# Fitting an antibody to a TusA family sulfurtransferase

The site on this TusA family sulfurtransferase from Methanomicrobiales posed a problem of mixed chemistry. Lysines and acidic residues lay among hydrophobic side chains, so an antibody Fv had to cover nonpolar surface without stranding charges away from water. All structures and outcomes here came from prediction, and none was measured.

Target: MAKQKKLDISGKTSPYCLSVVEKKAKALSPSGELFITCDNFPAVTTFIPRIAREGGLSMEIAQLPDGHWEIRLARK

Starting Fv: VH: QVQLVQSGAEVKKPGSSVKVSCKASGGSFDDSSIHWVRQAPGQGLEWIGRIQLETGVINYNQKFKGRATITADKSTSTAYMELSSLRSEDTAVYYCARVIYDDEPEPEYWGQGTLVTVSS VL: QIQLTQSPSSLSASVGDRVTITCSASSSSLFLYWYQQKPGKAPKAWIYYASSLASGVPSRFSGSGSGTDYTLTISSLQPEDFATYYCQQDGVRHSTFGGGTKVEIK

Folding the sequences together gives this model.
């Protein structure tokens, strides 16, 4: 089962980050998880949290040692 | 049905480059990741790198950074891995592997392997 | 990057034996997979996410573990289980394979 999906959007602009993340978040299955790696601070602090809220998704965030952020989205 | 067909075996001299192709059929190419893995004779599996096709983001094993170049052509559903400055230690079977992004677990799909022999 | 250490590097066992293979990660891993490879063939995905069996994998196989320590267990070894098994950490940005465990049938 491909319940854990991985998406790296590092080096991408905020509009692109938003559109890809939103598309994948909408496509999450009831048991699915989406792990996002990102280096864009507004995406981590504002845009992805908004996508999670609007989609009713739980969200966990961690900063990796190299300064990238890892974000986990899942259905509640 | 998903299939990965790789280019044929190659014999190369030290210092040259090789470019291995991996043509995918079945499933959506743009929603997948293509991994490159090699296996020297009698040795284990070694990850070279990956291209995530939806985002275009490429990640390399640090060992190969500077020598390996991974690319893809979405119009032909083909991924490529080029390894430069070849040495005898690069003799291996090179595999491509595809992970398709959908609702059910997609079995990871492997190409048939491409033997690259580096000898003087 | 994460290093994976498999143990043992090889083993011999009789049909019907319980076999356990370990994989230790140098740091915590969320995406741990197992592969089976038979001589002359490409690896096959065997266990996803530490514990989920791939389609067609016999129920005598199981996977467990989290964090840094993972196991693959064969509850009753069969002749067709002769192969080399690899663990893989496949993260969002980087991936690593373990060194492999060759399982030989006595």
């Amino acid at each position: 089962m491909a319940k854990q999906k991985k998406l790296d959007i590092s080096g991408k602009t905020s509009p692109y980050c938003l559109s890809v993340v939103e598309k994948k978040a909408k496509a999450l299955s009831p048991s699915g998880e989406l792990f996002i790696t990102c280096d864009n601070f507004p995406a981590v602090t504002t845009f992805i949290p908004r996508i999670a809220r609007e989609g009713g998704l739980s969200m966990e965030i961690a900063q990796l040692p190299d300064g990238h952020w890892e974000i986990r989205l899942a259905r509640k | 049905q998903v299939q990965l067909v790789q280019s044929g075996a190659e014999v190369k001299k030290p210092g040259s480059s090789v470019k291995v192709s991996c043509k995918a059929s079945g499933g959506s190419f743009d929603d997948s990741s293509i991994h490159w893995v090699r296996q020297a004779p009698g040795q284990g599996l070694e990850w070279i790198g990956r291209i995530q096709l939806e985002t275009g983001v490429i990640n390399y094993n640090q060992k190969f950074k500077g020598r390996a170049t991974i690319t893809a052509d979405k119009s032909t559903s083909t991924a490529y891995m080029e390894l430069s400055s070849l040495r005898s230690e690069d003799t291996a079977v090179y595999y491509c592997a595809r992970v398709i992004y959908d609702d059910e677990p997609e079995p990871e799909y492997w190409g048939q392997g491409t033997l690259v022999t580096v000898s003087s | 990057q994460i290093q994976l250490t498999q143990s043992p590097s090889s083993l011999s066992a009789s049909v019907g034996d319980r076999v356990t293979i370990t994989c230790s990660a140098s740091s915590s891993s969320l995406f741990l997979y197992w592969y089976q490879q038979k001589p002359g063939k490409a690896p096959k995905a065997w266990i996803y996410y530490a514990s989920s069996l791939a389609s067609g994998v016999p129920s005598r196989f199981s996977g467990s573990g989290s964090g840094t320590d993972y196991t693959l267990t064969i509850s009753s070894l069969q002749p067709e289980d002769f192969a080399t098994y690899y663990c893989q950490q496949d993260g969002v940005r980087h991936s690593t394979f373990g060194g492999g465990t060759k399982v030989e049938i006595k």

Numbering is sequential along each chain, not an antibody scheme. Binder residues are marked VH or VL, and unmarked ones belong to the target. Each round began from the best design so far, the parent.

## Round 1: VH 31

Phenylalanine in place of VH Asp31 was predicted to bind more weakly and was dropped. This CDR-H1 aspartate had no consistent target contact, and the variant could not be placed reliably, leaving the loss unexplained.

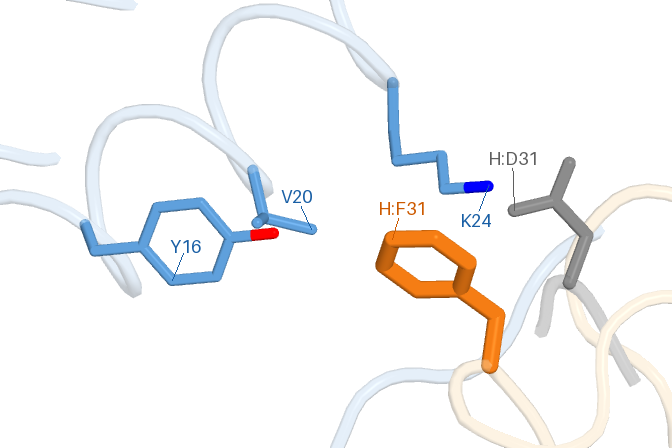
Phenylalanine (new, orange) in place of VH Asp31 (old, gray), with target Tyr16, Val20 and Lys24 in blue. Throughout, dashed lines are the polar contacts of just the one model drawn; the discussion ignores those that don't recur across predictions.

## Round 2: VL 93

With tyrosine in place of VL Arg93, predicted affinity fell, and the parent stayed. The CDR-L3 arginine had formed salt bridges with Asp8 and Asp66, hydrogen-bonded to Ser10 and His68, and rested against Thr37 and His68. Losing its charge probably hurt, although the variant's pose was uncertain.

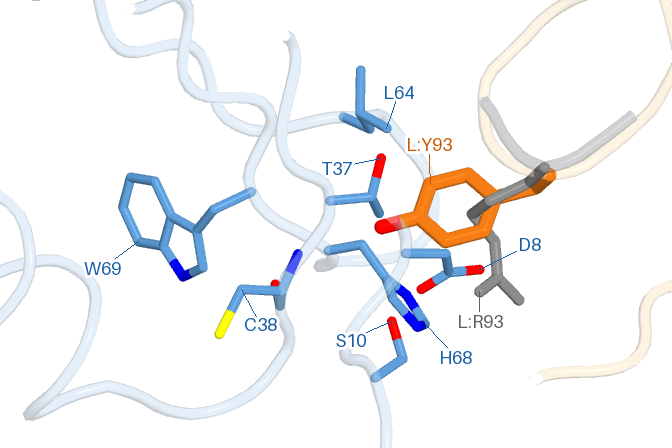
Tyrosine in place of VL Arg93, overlaid on the parent's pose, with Asp8, Ser10, Thr37 and His68.

## Round 3: VH 101 and 104

Aspartates in place of VH Tyr101 and VH Glu104 were computed to be favorable, and both were kept. In CDR-H3, VH 101 only grazed the target either way. VH Asp104 formed a salt bridge with Lys3, where glutamate had found no steady partner, and VL Phe31 gained contact with Gln4. Extra negative charge plausibly suited this lysine-rich stretch, but neither change was tested alone.

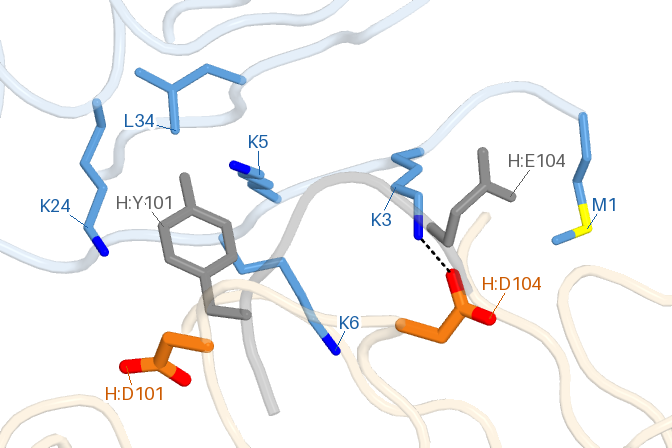
Aspartates in place of VH Tyr101 and VH Glu104, with Lys3, Lys5, Lys6 and Lys24.

## Round 4: VL 92 and 93

Histidine in place of VL Val92, with threonine in place of VL Arg93, sent computed binding sharply down. Valine had lain against Lys6, Asp8, Phe35 and Thr37, whereas histidine met Leu64 instead. Threonine still touched His68 but could not make the salt bridges, and VH Asn59 lost its hydrogen bond to Asp8. Either change could have been responsible, and both were discarded.

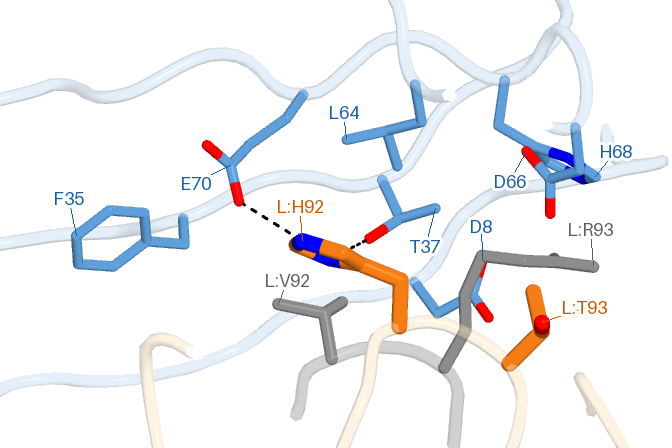
Histidine and threonine in place of VL Val92 and VL Arg93, with Asp8, Phe35, Leu64 and Asp66.

## Round 5: VL 30

Arginine in place of VL Leu30 was predicted to bind more tightly and joined the parent. This CDR-L1 position stayed against Phe35, while VL Tyr49 gained contact with Lys3. Arginine can lie well on an aromatic ring, which may have outweighed its closeness to positively charged Arg72.

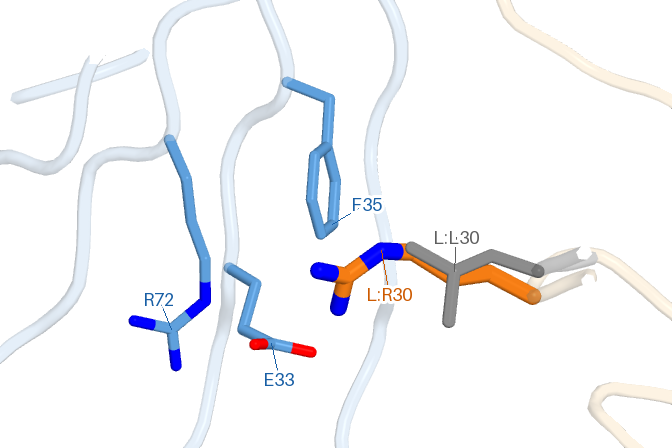
Arginine in place of VL Leu30, with Glu33, Phe35 and Arg72.

## Round 6: VL 93

Asparagine in place of VL Arg93 was computed to be unfavorable, so arginine remained. The amide touched Thr37 and hydrogen-bonded to Asp66, but the salt bridges and the Ser10 bond were gone. A short, neutral side chain apparently could not serve both aspartates.

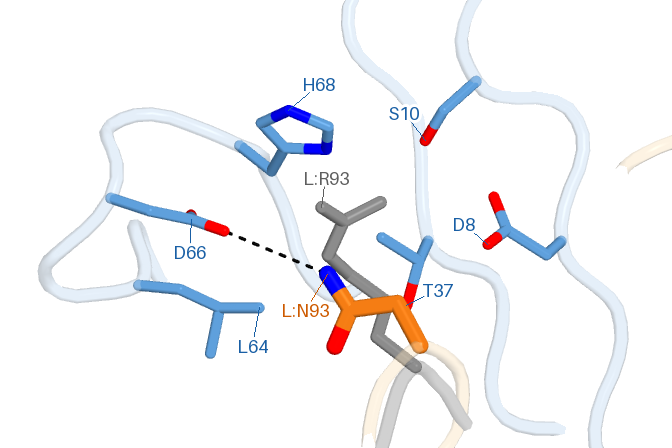
Asparagine in place of VL Arg93, with Asp8, Ser10, Thr37 and Asp66.

## Round 7: VH 54 and VL 31

With glutamine in place of VH Glu54 and leucine in place of VL Phe31, predicted affinity fell steeply. In CDR-H2, glutamine traded Val20 contact and salt bridges to Lys23 and Lys24 for a hydrogen bond to Lys24, which also paired with VH Asp102. Leucine retained Gln4 and Lys6 but lost Phe35. The cost could not be split between the changes, and neither was kept.

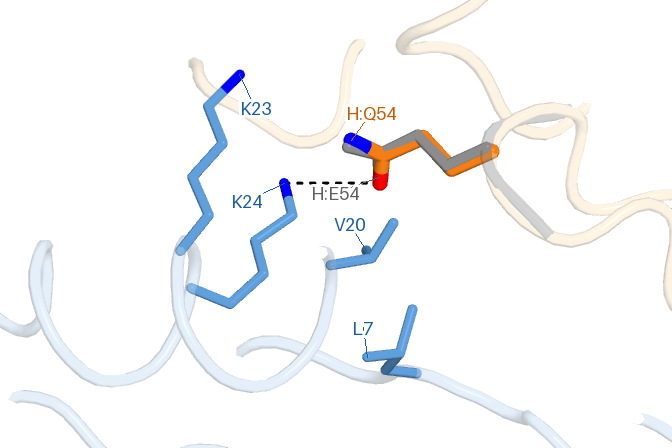
Glutamine in place of VH Glu54, with Val20, Lys23 and Lys24.

## Round 8: VL 92

Phenylalanine in place of VL Val92 was predicted to be harmful and was dropped. It held Lys6, Phe35 and Thr37 but exchanged Asp8 for Glu70, which also gained a salt bridge from VL Arg30. The rigid ring may have fitted poorly among these polar neighbors.

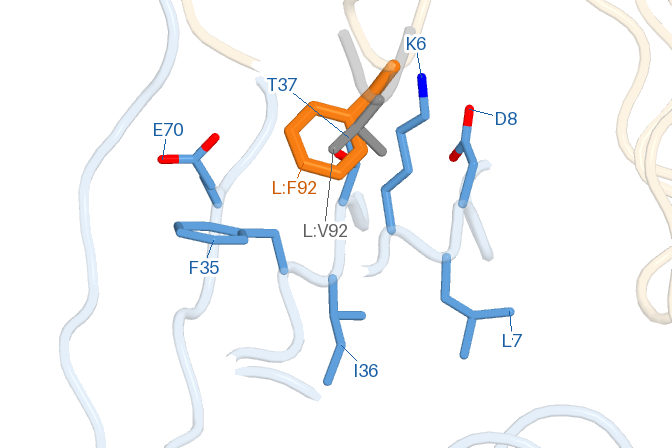
Phenylalanine in place of VL Val92, with Lys6, Phe35, Thr37 and Glu70.

## Round 9: VH 107 and VL 91

Glycine in place of VH Pro107, alongside histidine in place of VL Gly91, lowered computed binding, so the parent stood. Neither original had engaged the target much. The new glycine brushed Ala2, histidine hydrogen-bonded to Glu70, and VH gained contacts with Met1 and Asp8, while VL Val92 lost Phe35. Swapping prolines and glycines alters backbone preferences, a possible cost that contacts would not reveal.

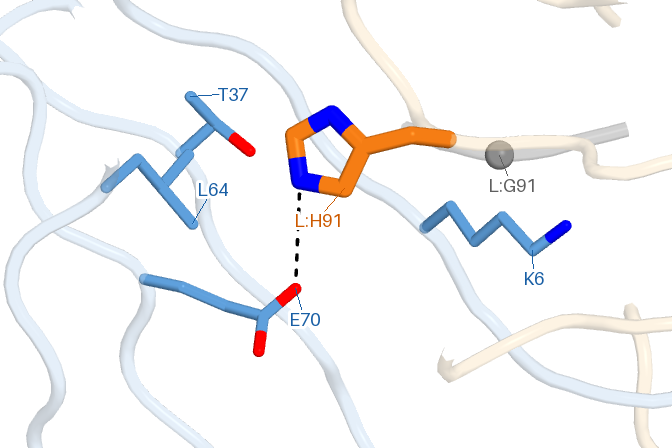
Histidine in place of VL Gly91, with Lys6, Thr37, Leu64 and Glu70.

## Round 10: VH 54

With valine in place of VH Glu54, predicted affinity rose, giving a new parent. Valine kept the Val20 contact without the bridges to Lys23 and Lys24. Exposed salt bridges often barely repay their desolvation, so a nonpolar group may have suited this helix better. Elsewhere, VL Arg93 regained its His68 hydrogen bond and VL Arg30 no longer crowded Arg72.

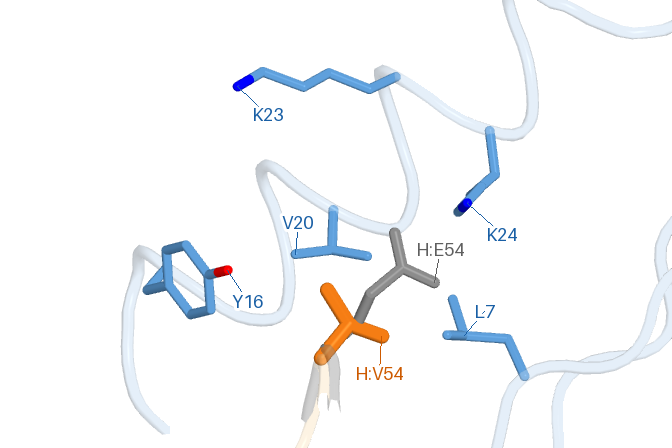
Valine in place of VH Glu54, with Tyr16, Val20, Lys23 and Lys24.

## Round 11: VH 52

Alanine in place of VH Gln52 was predicted to bind far more weakly and was rejected. Glutamine had hydrogen-bonded to the backbone of Lys6 and Asp8 and leaned on Leu7. Alanine made no lasting contact, and VH Thr55 also lost Leu7 and its Asp8 backbone bond, suggesting that glutamine anchored CDR-H2.

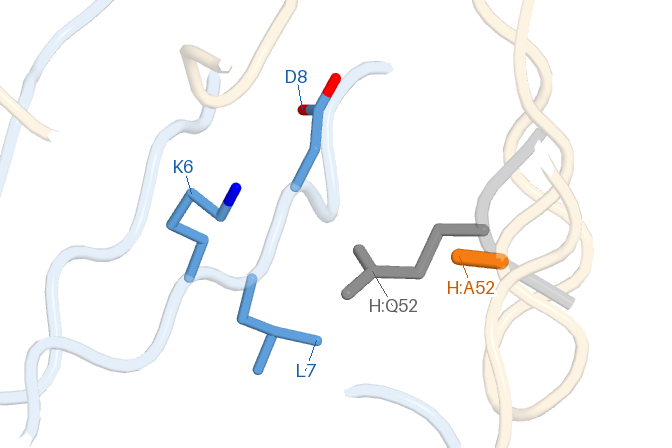
Alanine in place of VH Gln52, with Lys6, Leu7 and Asp8.

## Round 12: VH 55

Asparagine in place of VH Thr55 was computed to be unfavorable, and threonine stayed. Asparagine preserved the Asp8 backbone bond and added interactions with Lys12 and Tyr16, but gave up Leu7 and Cys17, while VH Val57 lost Ile9. Threonine's compact packing seemed worth more than extra hydrogen bonds.

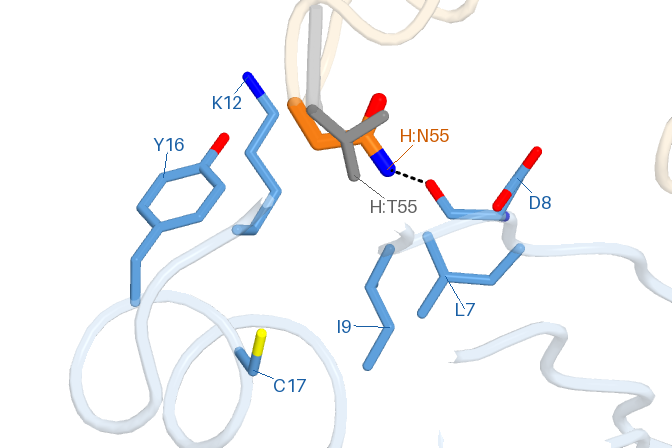
Asparagine in place of VH Thr55, with Leu7, Asp8, Tyr16 and Cys17.

## Round 13: VH 56 and 101

Aspartate in place of VH Gly56, with glycine in place of VH Asp101, was predicted to be harmless but no help, leaving the parent unchanged. VH 56 skimmed Lys12 either way, and VH 101 lost only glancing contact with Lys5 and Lys24. Both side chains appeared peripheral.

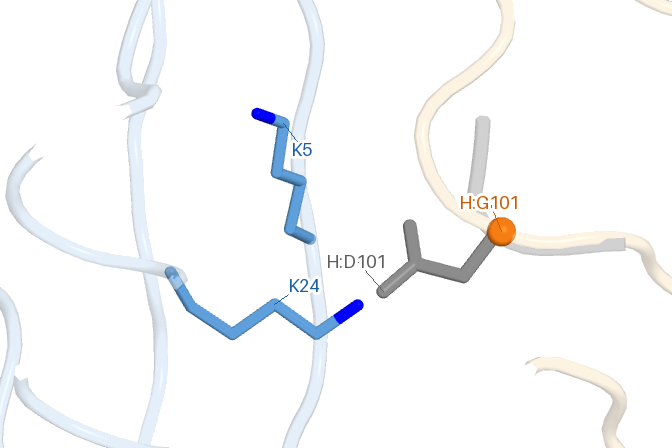
Glycine in place of VH Asp101, with Lys5 and Lys24.

## Round 14: VH 54 and VL 92

Isoleucine in place of VH Val54, plus phenylalanine in place of VL Val92, left computed binding about level, and neither was adopted. Isoleucine stayed on Val20, and its backbone bonded to Tyr16. Phenylalanine exchanged Asp8 for Ile36, while VH Arg50 approached like-charged Lys6. Isoleucine may have offset the ring's earlier cost, or the ring may have sat better here.

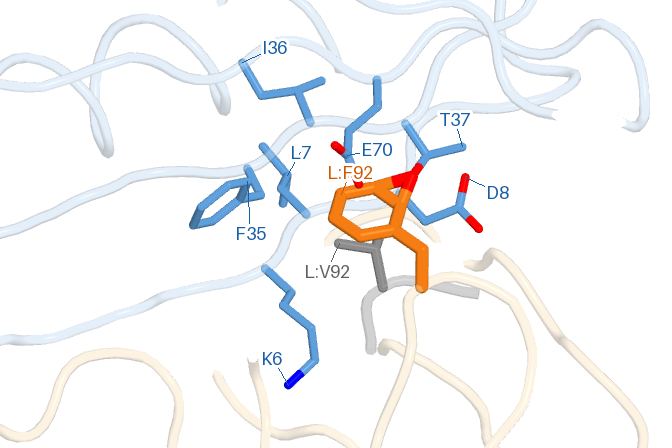
Phenylalanine in place of VL Val92, with Lys6, Phe35, Ile36 and Thr37.

## Round 15: VL 92

Methionine in place of VL Val92 was predicted to be helpful and was carried forward. It retained Lys6, Phe35 and Thr37 and traded Asp8 for Ile36, again with VH Arg50 near Lys6. Phenylalanine had just reached the same residues, so methionine's advantage may have come from flexibility.

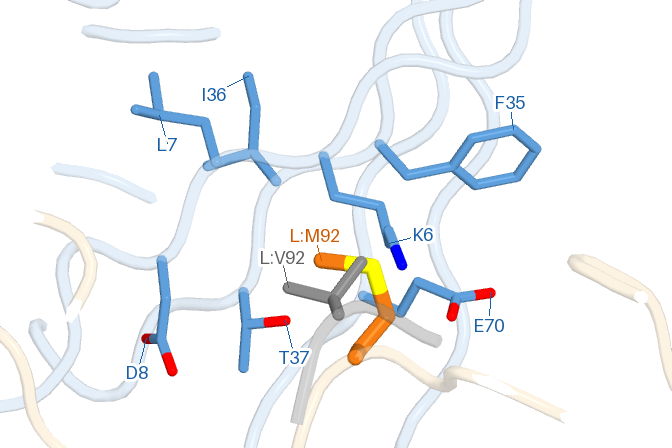
Methionine in place of VL Val92, with Lys6, Phe35, Ile36 and Thr37.

## Round 16: VH 55

With glutamate in place of VH Thr55, predicted affinity fell heavily, and the parent was retained. Glutamate kept Cys17 and reached Ile9, Lys12 and Val20 but left Leu7 and Asp8. VH Gln52 lost its Lys6 backbone bond, and VH Val57 lost Ile9 and Lys12. A longer, charged side chain among nonpolar neighbors probably unsettled the loop.

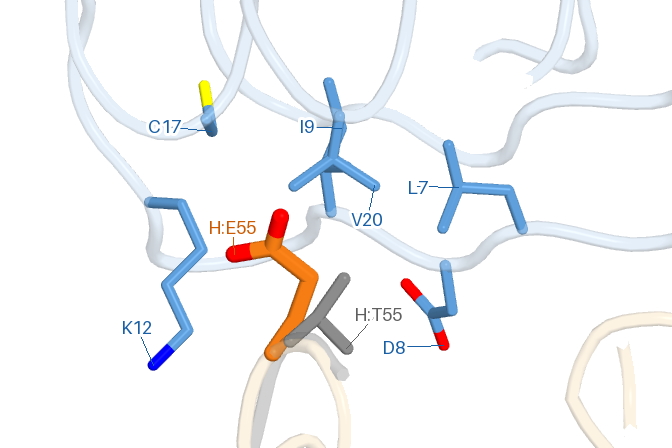
Glutamate in place of VH Thr55, with Leu7, Asp8, Ile9, Cys17 and Val20.

## What the target wants

The best design, from round 15, was predicted to bind far more tightly than the start, with a confidently modelled interface. It had acquired VH Val54, VH Asp101, VH Asp104, VL Arg30 and VL Met92.

Final Fv: VH: QVQLVQSGAEVKKPGSSVKVSCKASGGSFDDSSIHWVRQAPGQGLEWIGRIQLVTGVINYNQKFKGRATITADKSTSTAYMELSSLRSEDTAVYYCARVIDDDDPEPEYWGQGTLVTVSS VL: QIQLTQSPSSLSASVGDRVTITCSASSSSRFLYWYQQKPGKAPKAWIYYASSLASGVPSRFSGSGSGTDYTLTISSLQPEDFATYYCQQDGMRHSTFGGGTKVEIK

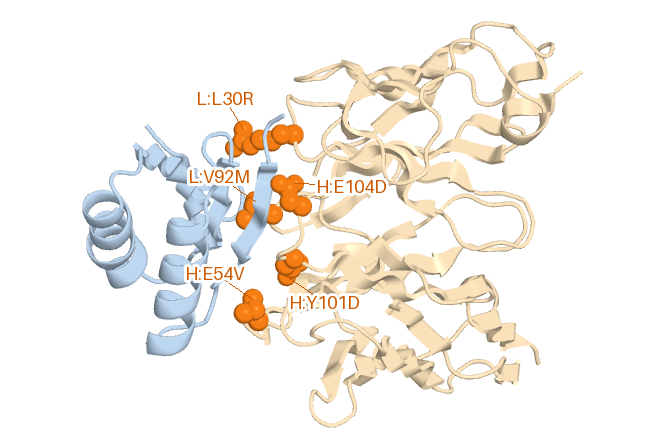
The final complex, with the target pale blue, the binder pale orange and side chains differing from the start as orange spheres.

The predictions favored a CDR-H2 that gripped the backbone from Lys6 to Asp8 through VH Gln52 and compact VH Thr55, with a small hydrophobic residue at VH 54 against Val20. They also favored an acidic CDR-H3 facing Lys3, Lys5 and Lys24, and VL Arg93 spanning Asp8 and Asp66. Around Phe35, the preferred set was VL Arg30, aromatic VL Phe31 and flexible, nonpolar VL Met92.

They argued against truncating VH 52, placing larger polar groups at VH 55, or removing the long cation at VL 93. New contacts alone were a poor guide, since several variants gained them while computed binding went down.